# Reviewing a nanobody against a PepSY domain-containing protein, substitution by substitution

Target, PepSY domain-containing protein from Methyloceanibacter: MRILITAFALMFAMTTASFATDEALTEEQVEGVQTAIKAMGCTVEDTDIEMEKSGYEAEDVVCEDDVQYDVYLDKDFKVTNKVKED

Starting nanobody: QVQLQESGGGLVQAGGSLRLSCAASERLSSINAVGWFRQGPGKEREFAAAIWPDVDFTYYADSVKGRFTISRDNDKNTVYLQMNSLKPDDTAVYYCAALVDAGYGNIYEEDGYDYWGQGTQVTVSS

This is the structural model for those sequences.
């Protein structure tokens, strides 16, 4: 009995993901996210901002209560959700 | 489980004001976001305003910005929508909604909210 078929299915899935480079964020994208986070009264490191399929994610966002959040934004830099860490 | 109850709707003449209330069965500190949506006659339900109660930060649809104000009173577990300079186009059933599960919500979209009130009718006559 042969199990040779499964390896090629995994390879097909990788071709769509492998060649979608995680492009470095532009200065405008970082500024857009930073402006939105600052408007909430919070702070985030530039290196904690990531591009996502539907916009951006800012990780380890710190607000006045010293609580950390993951903050999600759309492509227009509008905050769509925030999730308290741990 | 959060239960939400709207009140304060009614009939008002154009240019008038109303204040809607949304009373929650849980403390606002346990609710991630509260939103107001509205559905006019023959229209789809649309976003009007939202608040993050813990950071006291607010959002508005362009159609209501400058006329509507969302606010909260943590002691009463209540979120308010102050509606000023009302127009006939503001006629709708107004719903409050709560986002409690901080997973996958989008505060601008109705699918992002976990719990909904029954709605209160606002009618603005010309």

Structures and outcomes alike are computed here: nothing was measured in the laboratory, and every statement about binding is a model's prediction. Residues are numbered sequentially along each chain shown, not by an antibody scheme.

The binding site on the target combines a strand edge, T80 to V83, with the loop residues K78 and V79 just before it and a patch of helix around A39 and M40. It is a mixed surface: K78 and K82 bring positive charge, T80 and N81 are polar, and M40 and V83 are greasy.

The starting nanobody meets it with all three CDRs. In CDR1, the side chain of N32 hydrogen-bonds to K82, including its backbone. In CDR2, W52 lies against N81 and K82, D54 forms a salt bridge with K82, and F57 covers A39 and M40. In CDR3, A102 touches V83, the backbone of G105 hydrogen-bonds to N81, N106 and I107 pack against T80, and Y108 rests on K78. I107 also pairs with T80 backbone to backbone.

Each mutant below is compared with the incumbent, the best design so far.

## D54H/N106E

This mutant changes D54 in CDR2 to histidine and N106 in CDR3 to glutamate. It is a far poorer predicted binder, and the starting design remains the incumbent. Before the change, binder D54 holds target K82 by a salt bridge and N106 packs against T80. Afterwards the model settles on no reliable placement, so no new contacts can be read. Loss of the acid facing K82 is a likely contributor, but the two substitutions are not separated.

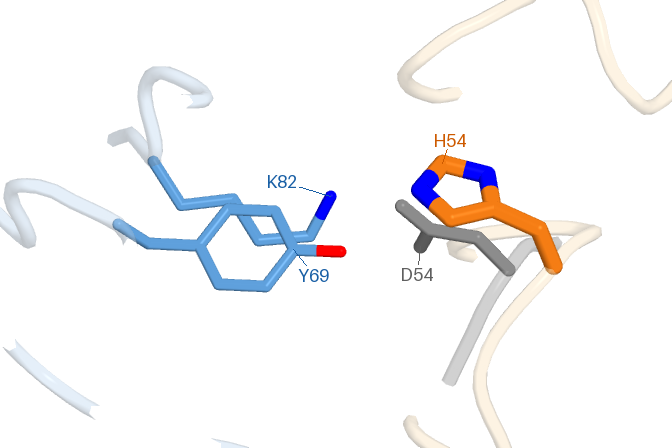
D54H laid onto the incumbent's pose, with the old side chain in gray, the new one in orange and target residues Y69 and K82 in blue. Each close-up shows one of several predicted models, with close polar atoms joined by dashes; the description keeps to bonds found in a majority of the models.

## W52F

Here W52, in CDR2, becomes phenylalanine. The mutant is a better predicted binder and becomes the incumbent. Tryptophan packs against the target's N81 and K82; phenylalanine keeps both and adds V79. Elsewhere, binder Y104 now packs on target Y72. A smaller aromatic ring may simply fit this surface more closely while still offering a flat, nonpolar face.

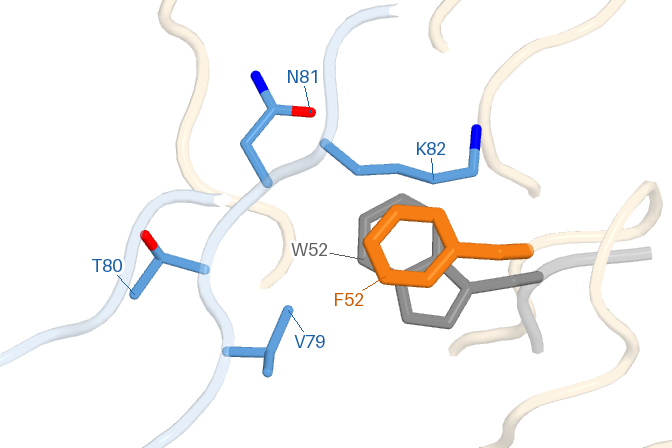
W52F beside target residues V79, T80, N81 and K82.

## F57R

The substitution replaces F57, near the end of CDR2, with arginine. Predicted binding is better, and the mutant takes over as the incumbent. F57 packs on the target's M40. R57 still does so, and its side chain also hydrogen-bonds to the backbone of A39 and M40. Those added polar contacts may help, although Y108 loses its packing on T80 in the same model.

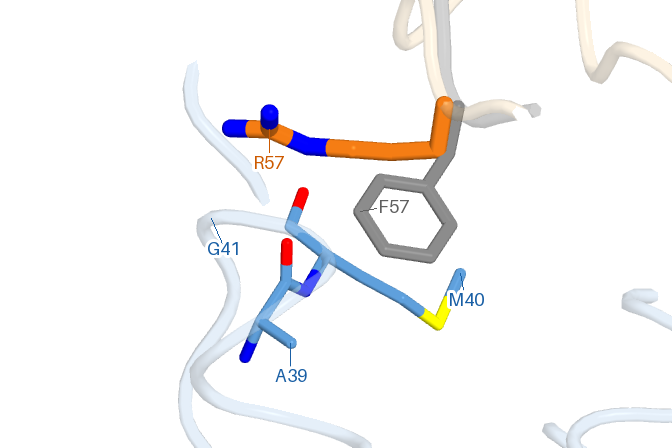
F57R beside target residues A39, M40 and G41.

## I107H

In CDR3, I107 is exchanged for histidine. The result is a far poorer predicted binder, so the incumbent stays. I107 packs its nonpolar side chain on target T80 and pairs with the same residue backbone to backbone. With histidine, the model finds no dependable pose. A plausible reason is that a polar ring replaces a greasy side chain at the centre of the CDR3 contact.

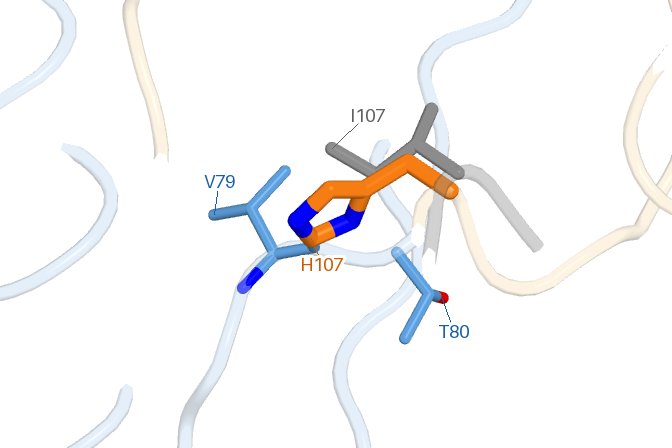
I107H laid onto the incumbent's pose, with target residues V79 and T80.

## F52E/D54S

Two CDR2 positions change together: F52 to glutamate and D54 to serine. This mutant is also a far poorer predicted binder, and the incumbent is kept. F52 had been packing on the target's M40, V79, N81 and K82, while D54 made its salt bridge with K82 and a hydrogen bond to Y69. No trustworthy pose remains for either new residue. The pair gives up an aromatic surface and an acid at once, which probably hurts, but the share due to each is unknown.

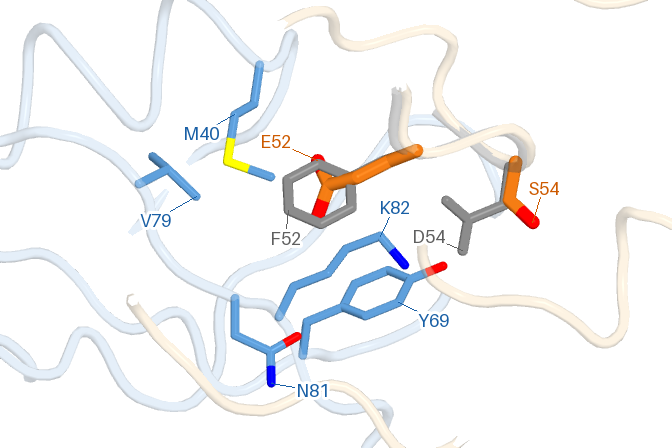
F52E/D54S laid onto the incumbent's pose, with target residues M40, Y69, V79, N81 and K82.

## N106I

N106, in CDR3, is replaced by isoleucine. The mutant is a poorer predicted binder and is not carried forward. Both the old and the new side chain pack on target T80. Binder Y108 even gains contacts, with a hydrogen bond to the backbone of V79 and packing on V79 and T80. The contact list therefore does not explain the loss. One possibility is that a purely greasy side chain suits the polar surroundings of T80 less well than asparagine does.

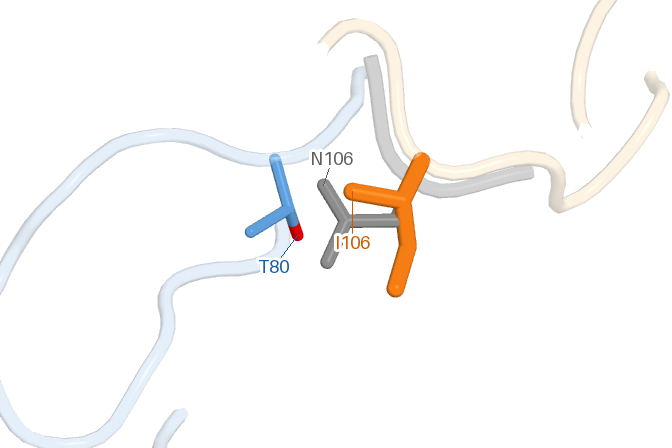
N106I beside target residue T80.

## Y104R

This substitution puts arginine in place of Y104 in CDR3. Predicted binding is about the same, and the incumbent stands. Y104 packs on the target's Y72 and V83, whereas R104 makes only a marginal approach to N81. The neighbouring G103 also loses a backbone hydrogen bond to N81. Since losing these contacts costs so little in the prediction, they probably contribute little here.

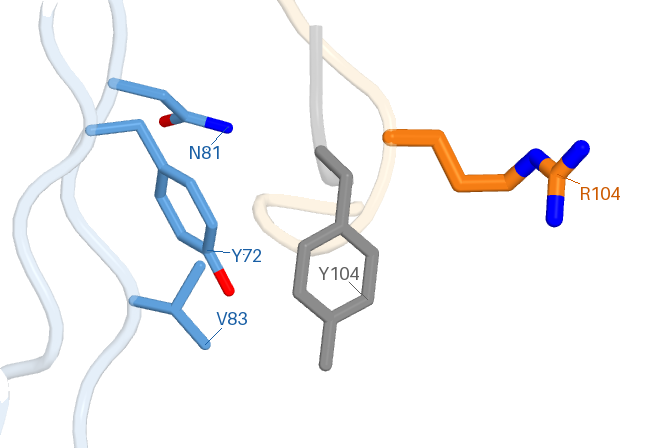
Y104R beside target residues Y72, N81 and V83.

## V55I

V55, in the middle of CDR2, becomes isoleucine. That makes a better predicted binder, which is now the incumbent. The valine packs on the target's C63 and K82; the isoleucine keeps K82 and exchanges C63 for Y69. The longer nonpolar side chain may cover slightly more of the surface beside these residues.

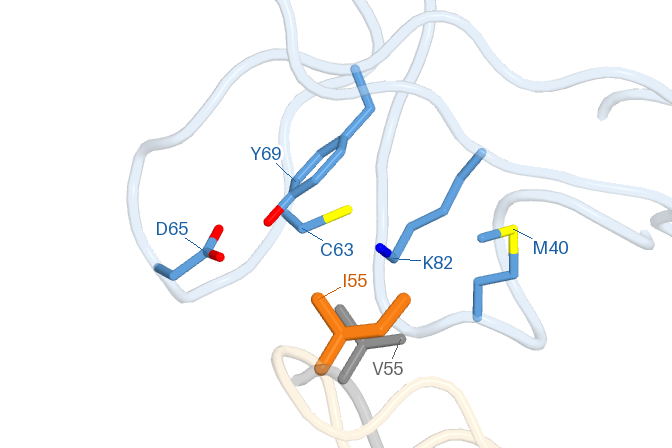
V55I beside target residues M40, C63, D65, Y69 and K82.

## G105R

Arginine replaces G105, the CDR3 glycine opposite N81. The mutant is a far poorer predicted binder, leaving the incumbent in place. G105 offers its backbone to target N81 in a hydrogen bond. R105 loses that bond and packs on N81 instead, while Y104 picks up packing on Y72. A large side chain probably has no comfortable room where the glycine lies close to the target.

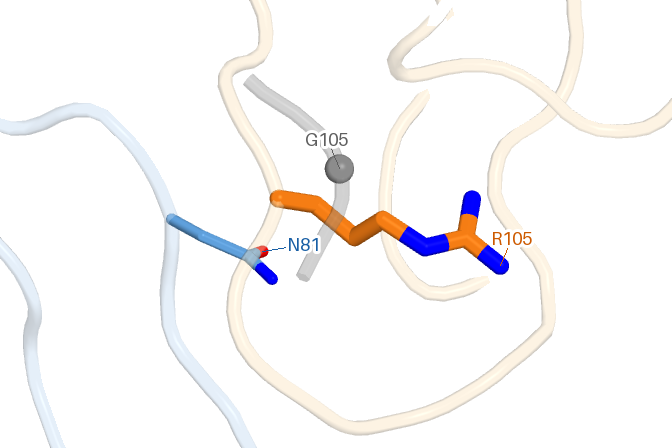
G105R beside target residue N81.

## G105T

The same glycine is changed to threonine, a much smaller residue than arginine. Predicted binding is poorer, and the incumbent is retained. This time the backbone hydrogen bond to target N81 survives, the threonine adds another hydrogen bond to N81, and I55 gains packing on C63. More contacts, then, do not bring a better prediction. Even a modest side chain may be unwelcome at this close approach.

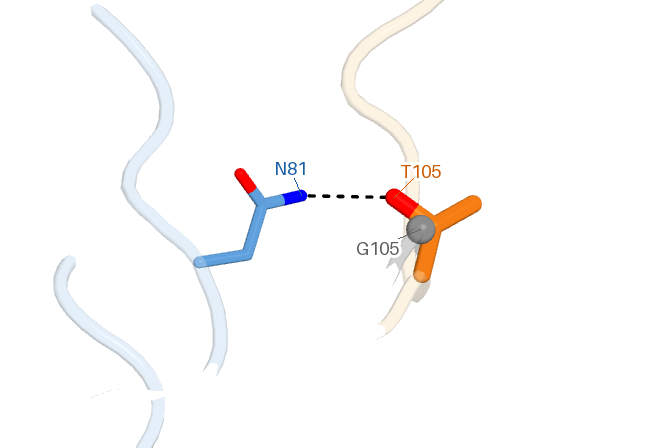
G105T beside target residue N81.

## R57A/G103S

This mutant changes R57 in CDR2 to alanine and G103 in CDR3 to serine. It is a better predicted binder and becomes the incumbent. A57 still packs on target M40 but gives up the arginine's hydrogen bond to that residue's backbone. G103 sits only at the fringe of N81 and V83, and S103 has no lasting contact. Meanwhile F52 packs on M40 and I55 on C63. Shrinking residue 57 may let F52 share the methionine, though the gain cannot be assigned to one substitution. Arginine's hydrogen bond, at least, is not indispensable.

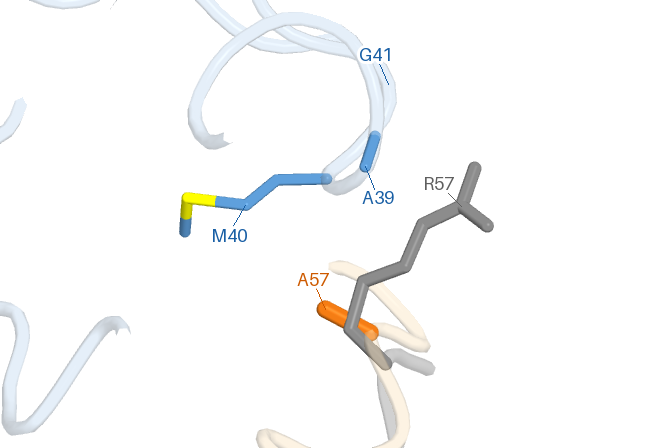
R57A beside target residues A39, M40 and G41.

## Y104R on the new incumbent

Y104R is tried once more, now against a changed background. The mutant is predicted to bind about as well as the incumbent, which is kept. In this background neither Y104 nor R104 holds a lasting contact with the target. A side chain clear of the interface would be expected to matter little, even when its charge changes.

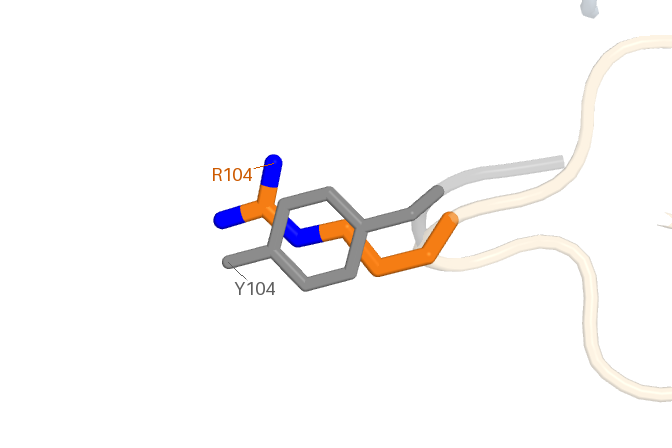
Y104R, with no target residue close enough to be drawn.

## V34I/E110P

V34 in CDR1 becomes isoleucine, and E110 in CDR3 becomes proline. Predicted binding is essentially unchanged, and the incumbent remains. None of the four side chains involved has a steady contact with the target. A102 gains packing on V83, with no visible benefit. Both positions appear to lie outside the working interface, although offsetting effects cannot be excluded.

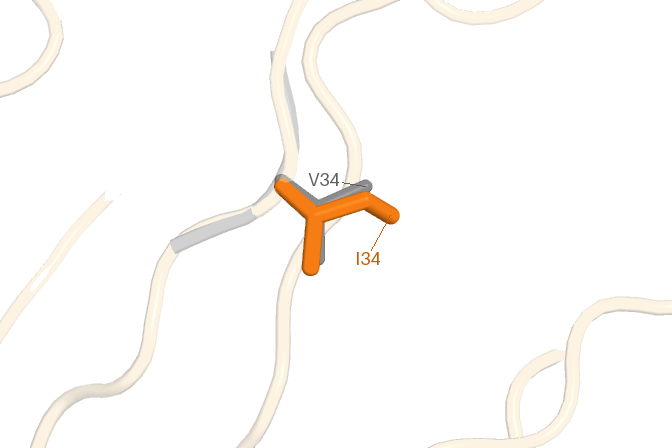
V34I, with no target residue close enough to be drawn.

## Y59L/Y108F

Here two tyrosines change: Y59 in CDR2 to leucine and Y108 in CDR3 to phenylalanine. The pair is a far poorer predicted binder, so the incumbent is not replaced. Y59 packs on target V79, and L59 scarcely reaches it. F108 keeps the packing of Y108 on K78 and T80, but lacks its hydroxyl group. Losing the aromatic contact at 59 is the more visible change, yet the two effects remain entangled.

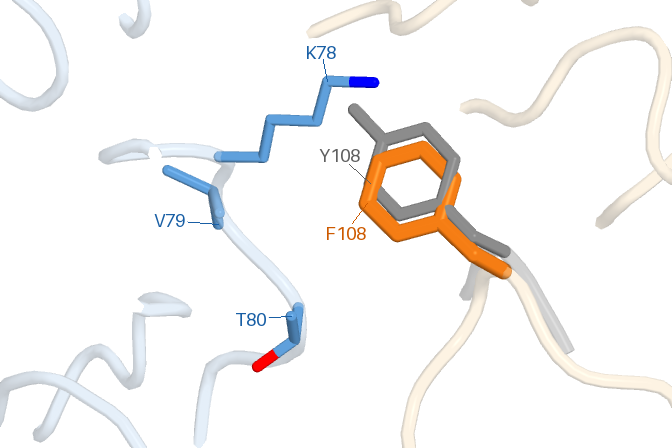
Y108F beside target residues K78, V79 and T80.

## D56G

D56, in CDR2, is replaced by glycine. The mutant is about level with the incumbent in predicted binding and is not carried forward. Neither residue has a steady contact with the target. Unlike D54, this aspartate has no modelled partner there, which fits the small effect of removing its charge.

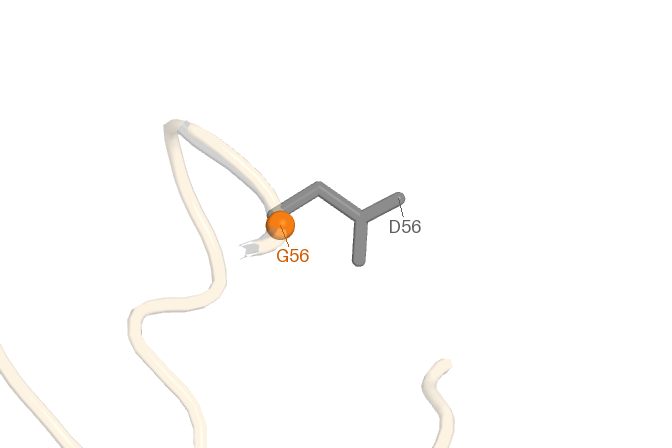
D56G, with no target residue close enough to be drawn.

## L99I

L99, at the start of CDR3, becomes isoleucine. Predicted binding is again about the same, and the incumbent holds. L99 only grazes target N81, and I99 loses even that. The two side chains are alike in size and greasiness, so a small effect is unsurprising.

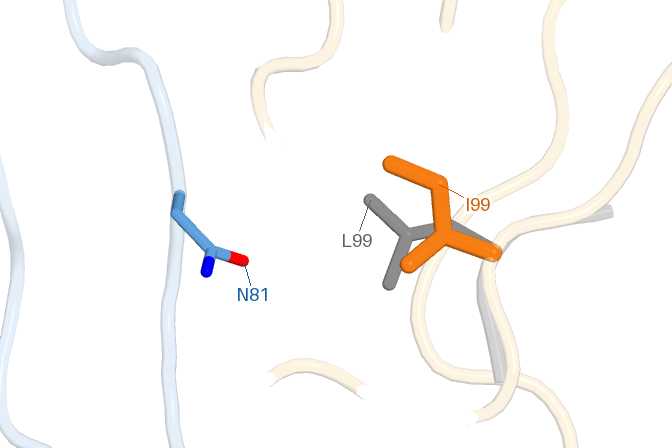
L99I beside target residue N81.

## The best design

The best design carries W52F, V55I, F57A and G103S relative to the start, and is a far better predicted binder than that starting nanobody.

Best nanobody: QVQLQESGGGLVQAGGSLRLSCAASERLSSINAVGWFRQGPGKEREFAAAIFPDIDATYYADSVKGRFTISRDNDKNTVYLQMNSLKPDDTAVYYCAALVDASYGNIYEEDGYDYWGQGTQVTVSS

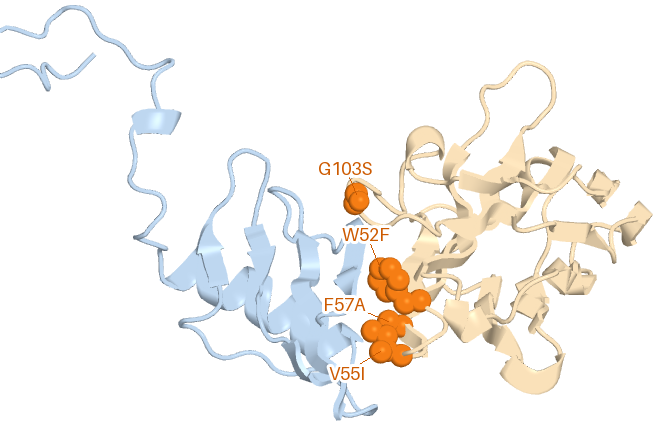
The whole final complex, with the target in pale blue, the binder in pale orange and the side chains that differ from the start as orange spheres.

## What this target wants from a binder

The predictions favor a CDR2 that lays nonpolar side chains over the target's M40, V79 and K82 while keeping an acid for the lysine. At 52, phenylalanine is preferred to tryptophan; glutamate fails, though only in company with D54S. At 55, isoleucine improves on valine. At 57, arginine improves on phenylalanine, and alanine does better still when paired with G103S, so a large aromatic is not needed over M40. D54 is best kept as the partner of K82: both mutants that lose it fall far behind, although each carries a second substitution.

In CDR3, the predictions favor glycine at 105, since both arginine and threonine do worse, even with hydrogen bonds to N81 retained in the threonine case. They also favor a nonpolar residue at 107 against T80, and neutral, polar asparagine at 106. Isoleucine is poorer there; glutamate was seen only alongside D54H. Y59 and Y108 are best kept together until each is tested alone.

N32 and A102 were never varied, so their contacts with K82, V83 and N81 are sensible to preserve but unproven in importance. Positions 56, 99 and 104 tolerate the changes tried, as do 34 and 110 together, which makes them candidates for adjusting other properties. The broader caution is that added contacts alone do not foretell a better prediction: fit and side-chain character have to agree with the surface too.